The target was a GST N-terminal domain-containing protein from unclassified Betaproteobacteria, possibly a single domain of it, with the sequence: MIDFYYLSGSPFTWRVWLALEHKALKYKRIELSLEKGDLKSDSYLALNPRGKVPVLVDGDFSIYESGVILEYLEEKYPDFGAHLFPKDIQSRTLSRRLINEIDCYLWPTGMRLLMATFFTPKEKWDEAKISNALAGVLAEFKRFDDYFSHNIGNDALTSVEFSMFPIVALMFRIEERKKDLGFSQAVNPELTRWFTALSGLSVFQSTRPQHWS

The starting design was a helical minibinder of 64 residues: SRREAAKEVIEILLEMLDQGADDFEEIFEVMSGVALSDIIEILEESDDEESQDLLEMLKGFKRL

Predicted structure:
Amino acid sequence: MIDFYYLSGSPFTWRVWLALEHKALKYKRIELSLEKGDLKSDSYLALNPRGKVPVLVDGDFSIYESGVILEYLEEKYPDFGAHLFPKDIQSRTLSRRLINEIDCYLWPTGMRLLMATFFTPKEKWDEAKISNALAGVLAEFKRFDDYFSHNIGNDALTSVEFSMFPIVALMFRIEERKKDLGFSQAVNPELTRWFTALSGLSVFQSTRPQHWS
Amino acid sequence: SRREAAKEVIEILLEMLDQGADDFEEIFEVMSGVALSDIIEILEESDDEESQDLLEMLKGFKRL
């Protein structure tokens, strides 16, 4: 039995949730509560001493770090559902490189924009700081132009899509809160078409954070 | 006590914001050290601007 410990809204949680659905695995979702301090409880720290989400428990085995969880699911359950990575070693390696680029370079730019907007009271928004943070996000997304141009609508879903989609979704969520942000007007239209196409698929709809409108 | 622990976390968070901290991971690590409900309860008892700014920031973790 797979137990999946998560926080709704976390892009790394969403990544693993997408993978579980894509593999058609049976699992139990265990939502943690920031309100109750669950991340630093003794029982949770026994599963992840870093006190972060997500964690996967498979029988007597527990594992954290979302990228490693994806690899575990693929190798442990190769005959379940659809593949999380290409079978060819070189294609699989390029997928891993893209996921590392997302985690190491793209996500930090998104966090800076989140801090300047989503986590700042609206009356304290500094437009110059926000513009600078957005420019960083856009510069990183531009590095993925070839990815978006080659992955609209016709490609098999993999861990790359599951890693990228939550971050893109979060950028649009920031724009819902700050409607004049300019993200949707400035990004490559192929990114927008990619996001719209994936948003229409059942796996992305069924795993969407419940508190998002 | 839980309340004293939450007050210590609030003091650290207020100092971080006063110094212009904008590192999501650093703020999350400090905030997650106690129950968020305890922090919110104390901040809601205050009416000063700094406490209310921190309260609105922490509500961002619920909105996310």
């Amino acid at each position: 039995m797979i137990d999946f410990y998560y926080l709704s809204g976390s892009p790394f949680t969403w990544r693993v949730w997408l993978a579980l659905e894509h593999k058609a695995l049976k699992y139990k979702r265990i939502e943690l509560s920031l309100e109750k301090g669950d991340l630093k409880s003794d029982s949770y720290l026994a599963l992840n001493p870093r006190g972060k989400v997500p964690v996967l428990v498979d029988g007597d085995f527990s594992i954290y770090e979302s990228g490693v969880i994806l690899e575990y699911l693929e190798e442990k359950y190769p005959d379940f559902g659809a593949h999380l990575f290409p079978k060819d070693i070189q294609s699989r390696t390029l997928s891993r490189r893209l996921i590392n680029e997302i985690d190491c370079y793209l996500w930090p730019t998104g966090m800076r924009l989140l801090m300047a907007t989503f986590f700042t009271p609206k009356e304290k928004w500094d437009e110059a700081k926000i513009s600078n943070a957005l420019a960083g996000v856009l510069a990183e997304f531009k590095r993925f132009d070839d990815y978006f141009s080659h992955n609209i609508g016709n490609d098999a879903l993999t861990s790359v899509e599951f890693s990228m989609f939550p971050i893109v979704a979060l950028m649009f969520r920031i724009e819902e809160r700050k409607k004049d942000l300019g993200f949707s007007q400035a990004v490559n239209p192929e990114l927008t078409r990619w996001f719209t196409a994936l948003s229409g698929l059942s796996v992305f709809q069924s795993t969407r954070p419940q508190h998002w409108s | 006590s839980r309340r004293e622990a939450a007050k210590e976390v609030i003091e650290i968070l207020l100092e971080m914001l006063d110094q212009g901290a904008d590192d999501f991971e650093e703020i999350f690590e400090v905030m997650s050290g106690v129950a968020l409900s305890d922090i919110i309860e104390i901040l809601e008892e205050s009416d000063d601007e700094e406490s209310q700014d921190l309260l609105e920031m922490l509500k961002g973790f619920k909105r996310l």

The site on the target included a loop from Leu34 to Lys40 and nearby Lys52, a hydrophobic helical surface bearing Met111, Leu114, Met115, Phe118 and Phe119, and a largely charged stretch from Pro121 to Lys129. Gly9, Leu170, Arg173, Arg177, His211 and Trp212 lay around the binder's C-terminus. All structures and effects on binding were computed rather than measured. Each mutant was compared with its parent, the best design at that point. Below, residues belong to the binder unless assigned to the target.

## Mutant 1

With valine in place of Ala35, isoleucine in place of Leu36 and glutamine in place of Gly60, the binder was predicted to grip the target far worse. In the parent, Ala35 rested on target Lys36, Leu36 paired its backbone with target Leu34 and Glu35, and Gly60 grazed target Phe118 and Phe119. The mutant could not be placed reliably, leaving the cause unresolved.

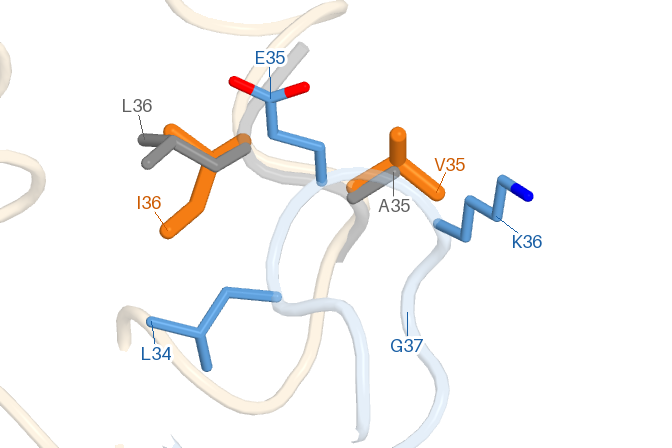
Valine in place of Ala35 and isoleucine in place of Leu36 beside target Leu34 to Gly37, with old side chains gray, new ones orange and target residues blue. Each close-up shows one of several predicted models, with close polar atoms joined by dashes; a bond that most other predictions lack is treated as absent in the text.

## Mutant 2

Relative to the parent, alanine in place of Gly60 and phenylalanine in place of Leu64 strengthened the modelled association. Ala60 settled against target Phe118 and Phe119. Phe64 kept the leucine's contacts with target Phe119 and Leu170 and also reached target Gly9, Leu114 and Phe118. Both substitutions plausibly filled hydrophobic space, although their contributions were not separated, and both were carried forward.

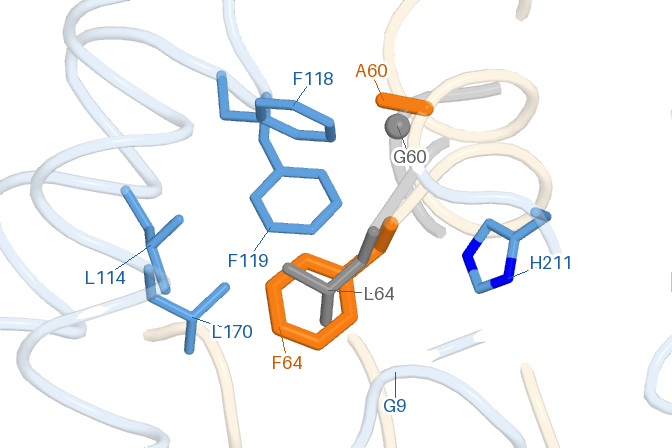
Phenylalanine in place of Leu64 and alanine in place of Gly60, with target Leu114, Phe118, Phe119 and Leu170.

## Mutant 3

Were methionine adopted in place of Leu36 and leucine in place of Lys62, the target was predicted to be held about equally tightly. Met36 preserved the backbone hydrogen bonds to target Leu34 and Glu35. Leu62 still lay against target Glu35 but gave up the salt bridge, which therefore seemed dispensable. The parent was retained.

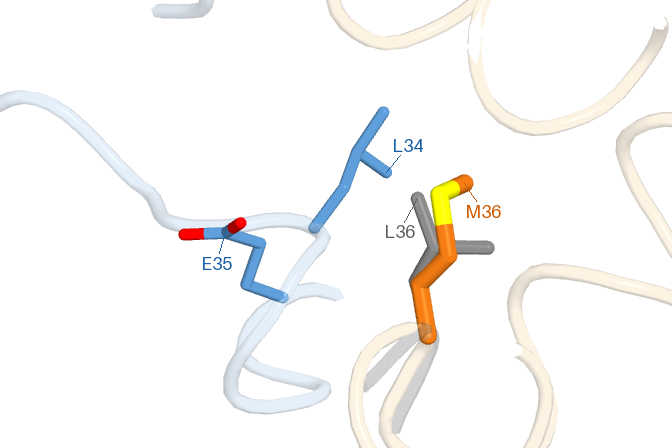
Methionine in place of Leu36, beside target Leu34 and Glu35.

## Mutant 4

Proline in place of Ala35, methionine in place of Leu36 and aspartate in place of Arg63 were expected to improve binding. Arg63 had put a positive charge near target Arg177, whereas Asp63 formed a salt bridge with target Arg173. Pro35 touched target Gly37 as well as Lys36 and may have stiffened its own loop, while Met36 kept the existing contacts. Charge reversal was a plausible, though not isolated, cause. This mutant became the parent.

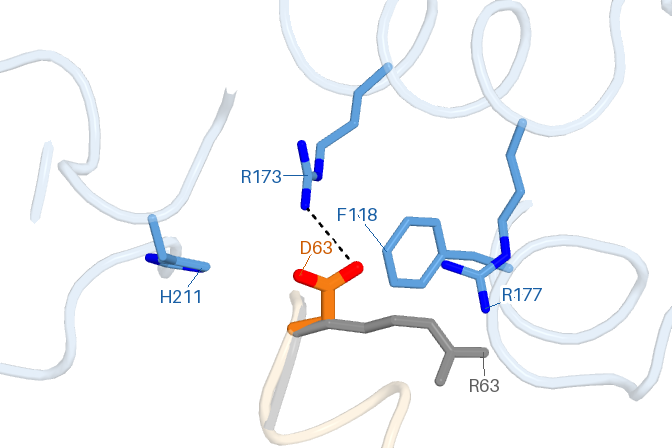
Aspartate in place of Arg63, with target Phe118, Arg173, Arg177 and His211.

## Mutant 5

Assuming the binder acquired threonine in place of Asp22 and tryptophan in place of Phe64, the complex was predicted to be less stable. Thr22 lost the loop's salt bridge to target Lys129. Trp64 exchanged target Gly9 for Ser10 and Trp107 while keeping its other packing partners. Either the missing charge or a poorer fit of the larger ring could have been responsible, and neither substitution was kept.

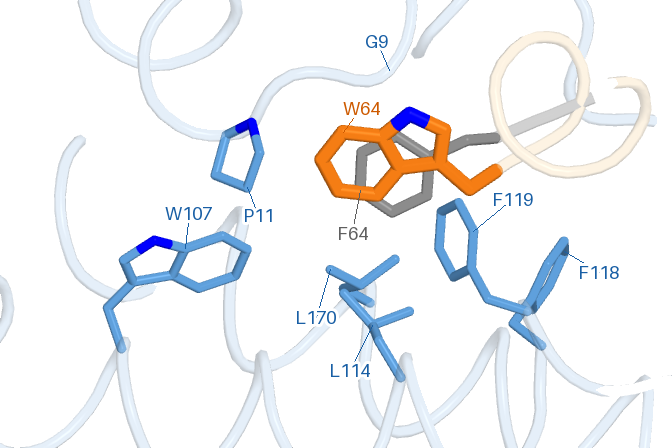
Tryptophan in place of Phe64, among target Trp107, Leu114, Phe118, Phe119 and Leu170.

## Mutant 6

With glycine in place of Asp22, methionine in place of Phe28 and serine in place of Glu29, the computed grip was far worse. Positions 22 and 29 lost their salt bridges to target Lys129 and Lys40, respectively. In helix 2, Phe28 had spanned target Leu34 and Leu39, but methionine reached only the former. These losses probably compounded one another, and the parent stood.

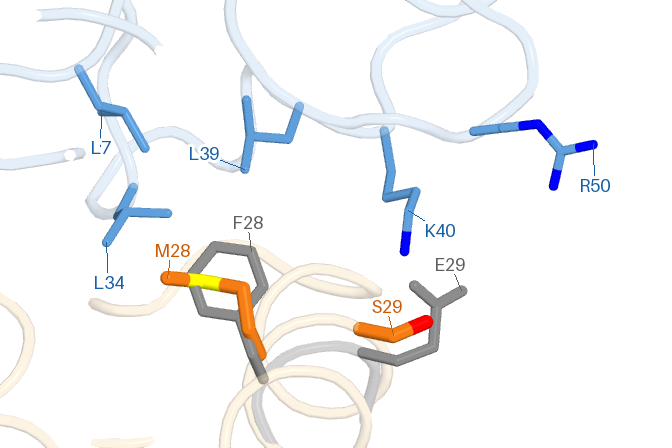
Methionine in place of Phe28 and serine in place of Glu29, with target Leu34, Leu39 and Lys40.

## Mutant 7

Relative to the parent, aspartate in place of Glu49, leucine in place of Ala60, arginine in place of Asp63 and leucine in place of Phe64 greatly weakened the predicted association. The shorter Asp49 no longer reached target Lys124, and Leu60 traded target Phe118 for Arg177. The two reversions removed the salt bridge to target Arg173 and the packing against target Gly9, Pro11 and Leu114, apparently undoing earlier gains. The mutant was discarded.

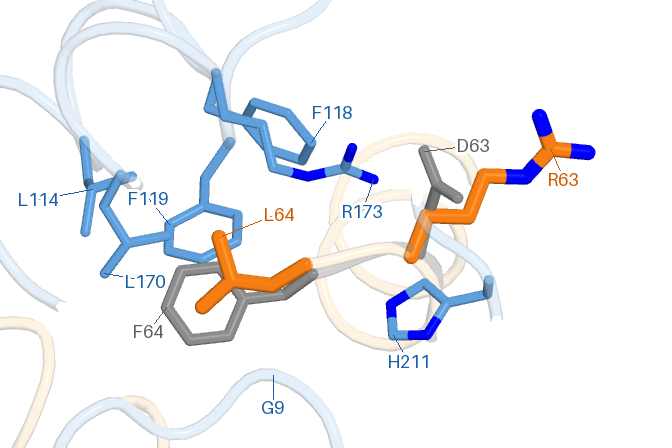
Leucine in place of Phe64 and arginine in place of Asp63, with target Gly9, Leu114, Phe118 and Arg173.

## Mutant 8

Were leucine adopted in place of both Asp22 and Phe61, the target was expected to be held much more weakly. Leu22 replaced the salt bridge to target Lys129 with a contact to target Met115, and Leu61 touched target Leu34 as well as Phe119. Meanwhile, Phe24 and Glu25 lost their packing against target Met115 and Met111, respectively, suggesting that helix 2 had shifted. The parent remained.

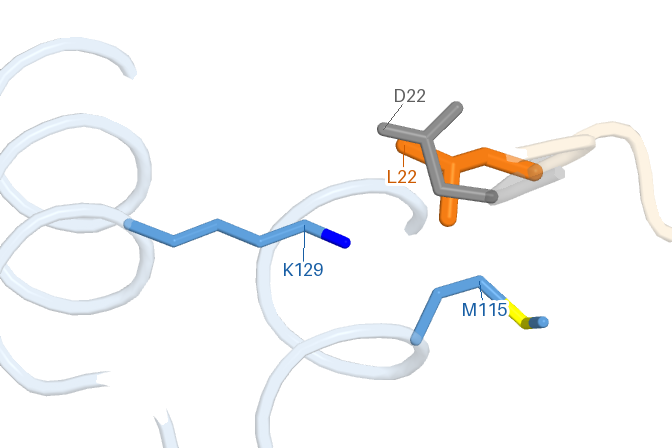
Leucine in place of Asp22, beside target Met115 and Lys129.

## Mutant 9

Asparagine in place of Met36, lysine in place of Asp53, glutamine in place of Asp63 and tyrosine in place of Phe64 were expected to weaken binding severely. Asn36 maintained the backbone pairing, but removing the aspartates broke their salt bridges to target Lys124 and Arg173. Tyr64 lost target Gly9 and Pro11, perhaps because its hydroxyl suited the nonpolar pocket poorly. None was retained.

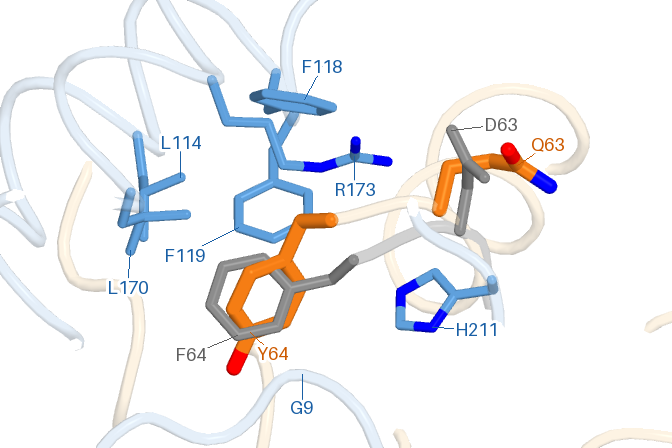
Tyrosine in place of Phe64 and glutamine in place of Asp63, with target Gly9, Phe118, Leu170 and Arg173.

## Mutant 10

Given leucine in place of Asp22, tyrosine in place of Phe28, methionine in place of Glu56 and arginine in place of Ala60, the complex was computed to be far less stable. No dependable binding mode emerged, so new contacts could not explain the result. Losing the charge opposite target Lys129, or forcing arginine against target Phe118 and Phe119, may have contributed. The parent was kept.

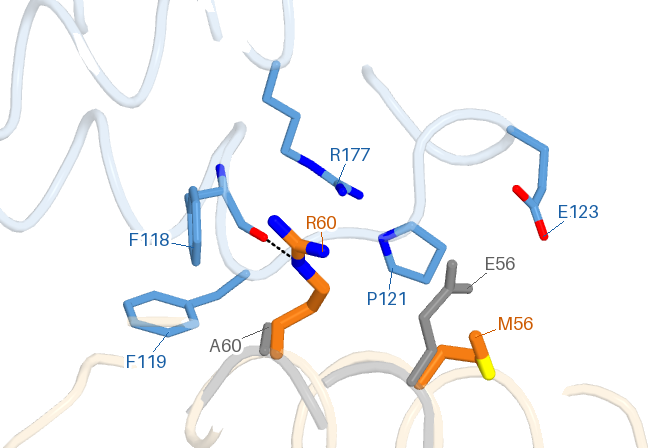
Arginine in place of Ala60 and methionine in place of Glu56, with target Phe118, Phe119, Pro121 and Glu123.

## Mutant 11

With aspartate in place of Glu29, isoleucine in place of Ser32, methionine in place of Ile39 and leucine in place of Lys62, the binder was predicted to grip better. The salt bridge from position 29 moved from target Lys40 to Lys52. Ser32 had hydrogen-bonded to target Lys40, whereas Ile32 lay against both that lysine and target Leu39, plausibly extending the hydrophobic face of helix 2. Met39 made no persistent contact, and Leu62 again touched target Glu35. All four passed together into the new parent.

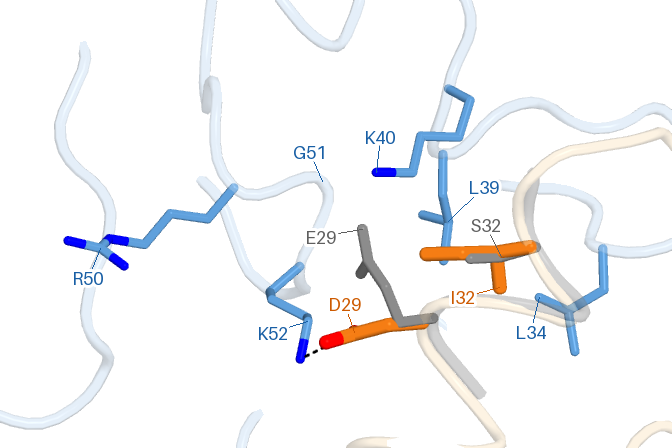
Isoleucine in place of Ser32 and aspartate in place of Glu29, with target Leu39, Lys40 and Lys52.

## Mutant 12

Relative to this parent, phenylalanine in place of Glu25 and asparagine in place of Pro35 weakened the modelled association. Phe25 touched target Lys52 and Met111 but could not reproduce the salt bridge to the lysine. Asn35 lost target Gly37 and presumably made the binder's loop more flexible. Neither was carried forward.

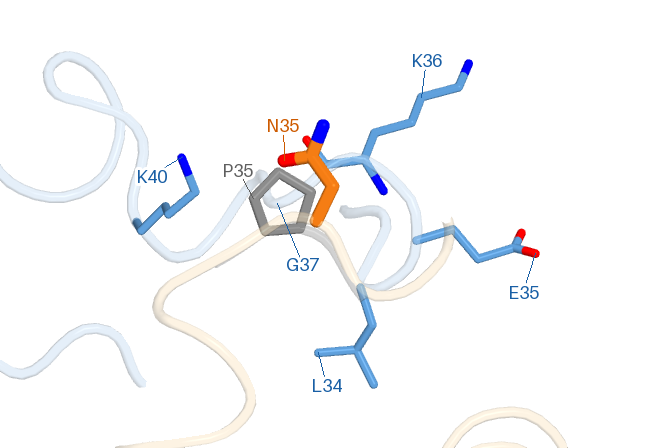
Asparagine in place of Pro35, beside target Glu35, Lys36 and Gly37.

## Mutant 13

Were tryptophan adopted in place of Phe24, serine in place of Val34 and phenylalanine in place of Ser37, the predicted hold on the target would be far weaker. Trp24 retained target Met111, Met115 and Phe119, and position 34 remained peripheral. Phe37, in helix 3, lost the serine's backbone and side-chain hydrogen bonds to target Glu35, a likely cost, and the bridge from Asp22 to target Lys129 also disappeared. The parent stood.

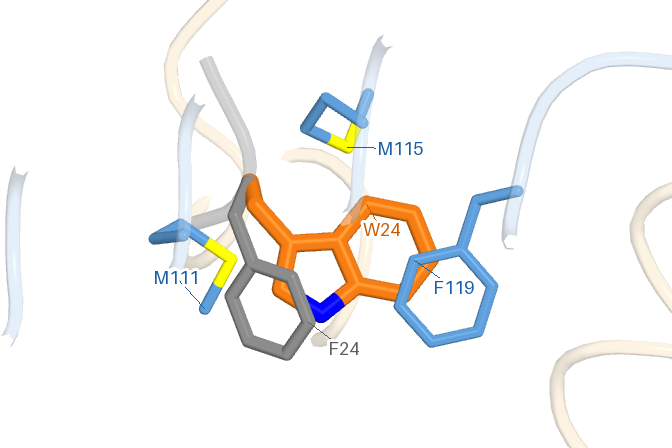
Tryptophan in place of Phe24, against target Met111, Met115 and Phe119.

## Mutant 14

Methionine in place of Phe28, glutamate in place of Val34, arginine in place of Glu49 and valine in place of Ala60 were expected to weaken binding greatly. Met28 and Glu34 made no lasting contacts, and Arg49 forfeited the salt bridge to target Lys124. Val60 reached target Arg177 while Asp63 lost its salt bridges, hinting at crowding near the end of helix 4. The mutant was set aside.

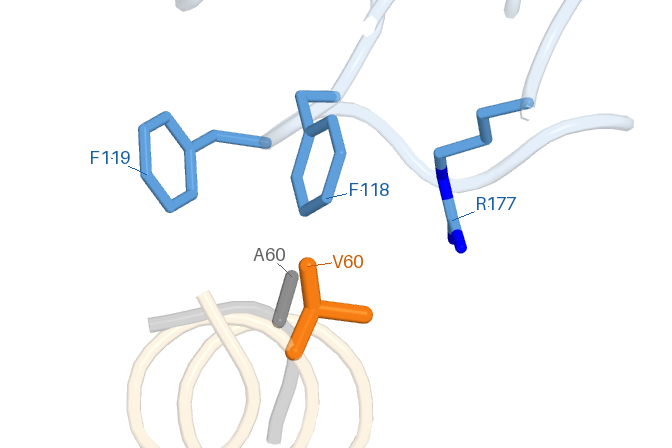
Valine in place of Ala60, with target Phe118, Phe119 and Arg177.

## Mutant 15

Assuming the binder acquired tryptophan in place of both Ile32 and Glu49, and threonine in place of Pro35, the modelled complex was much less stable. Trp32 exchanged target Leu39 for Leu45, Thr35 lost target Gly37, and Trp49 could not bridge to target Lys124. Met36 also lost its backbone bond to target Leu34, suggesting a disturbed fit along that loop. The parent was retained.

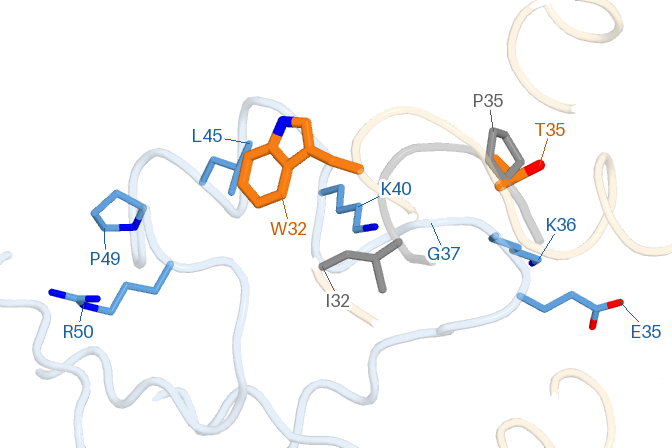
Tryptophan in place of Ile32 and threonine in place of Pro35 near target Lys36, Gly37, Lys40 and Leu45, with the old binder laid onto the new pose.

## Mutant 16

With aspartate in place of Phe24, threonine in place of Ser37 and histidine in place of Asp63, the predicted grip was worse. Thr37 conserved the hydroxyl and the hydrogen bonds to target Glu35. The likelier costs came from Asp24, which lost target Phe119 and set a charge against the target's methionines, and His63, which lacked the salt bridges to target Arg173 and Arg177. None was adopted.

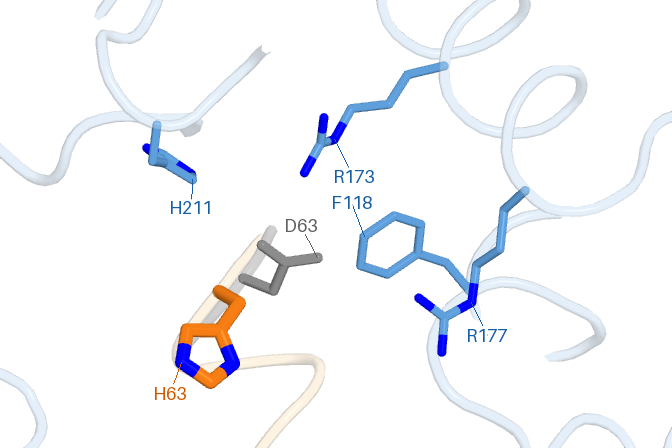
Histidine in place of Asp63, with target Arg173, Arg177 and His211.

## Mutant 17

Relative to the parent, tyrosine in place of both Pro35 and Phe64, lysine in place of Leu62 and tryptophan in place of Asp63 sharply weakened the computed association. Tyr35 kept the proline's partners, and Lys62 regained its bridge to target Glu35. That gain was apparently outweighed: Trp63 formed no salt bridges to the target's arginines, Tyr64 again lost target Gly9, and Ile32 left target Leu39 and Lys40. The parent remained.

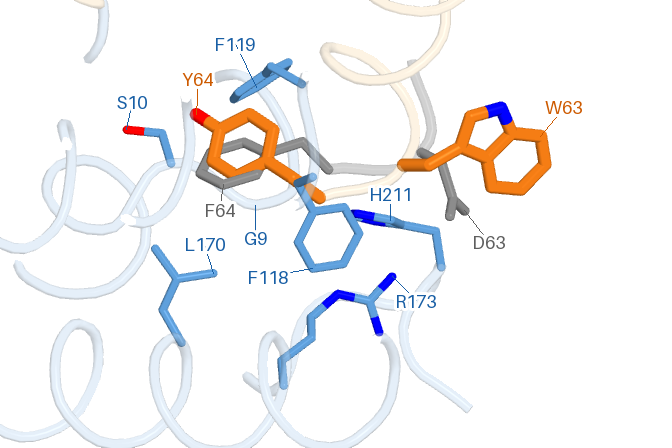
Tyrosine in place of Phe64 and tryptophan in place of Asp63, with target Gly9, Phe118, Leu170 and Arg173.

## The resulting design

Mutant 11, which inherited the substitutions of mutants 2 and 4, was best overall and was predicted to bind far better than the starting design. Its sequence was: SRREAAKEVIEILLEMLDQGADDFEEIFDVMIGVPMSDMIEILEESDDEESQDLLEMLKAFLDF

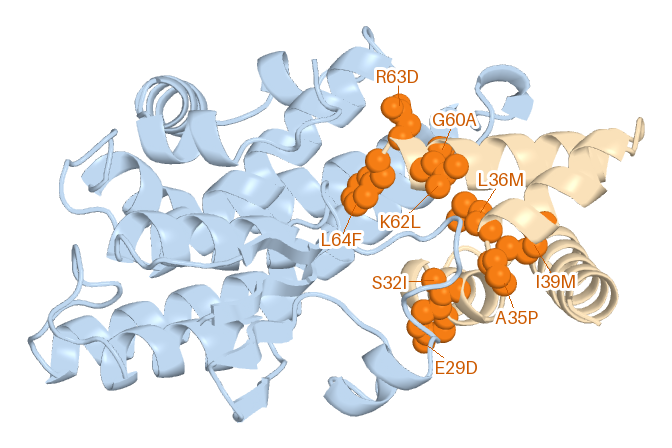
The final complex, with the target pale blue, the binder pale orange and side chains that differ from the start as orange spheres.

Because substitutions were always combined, the preferences of single positions remained inferences. The predictions favored closely fitted hydrophobic side chains: Phe64 in the pocket lined by target Leu114, Phe118, Phe119 and Leu170, a small Ala60 and aromatic Phe61 beside it, Phe24 on the target's methionines, and Phe28 and Ile32 around target Leu39. Along the target's loop, they favored Pro35, backbone pairing through position 36 and a small hydroxyl side chain at 37. Leucine or methionine appeared acceptable at 36, as did lysine or leucine at 62.

Around this core, the predictions favored acids facing the target's basic residues: Asp22 opposite Lys129, Glu25 and Asp29 opposite Lys52, Glu49 and Asp53 opposite Lys124, and Asp63 opposite Arg173 and Arg177. They disfavored designs that neutralized or reversed these charges, enlarged position 60 beyond alanine, placed bulky aromatics at 32 or 37, or replaced the phenylalanine at 28 or 64.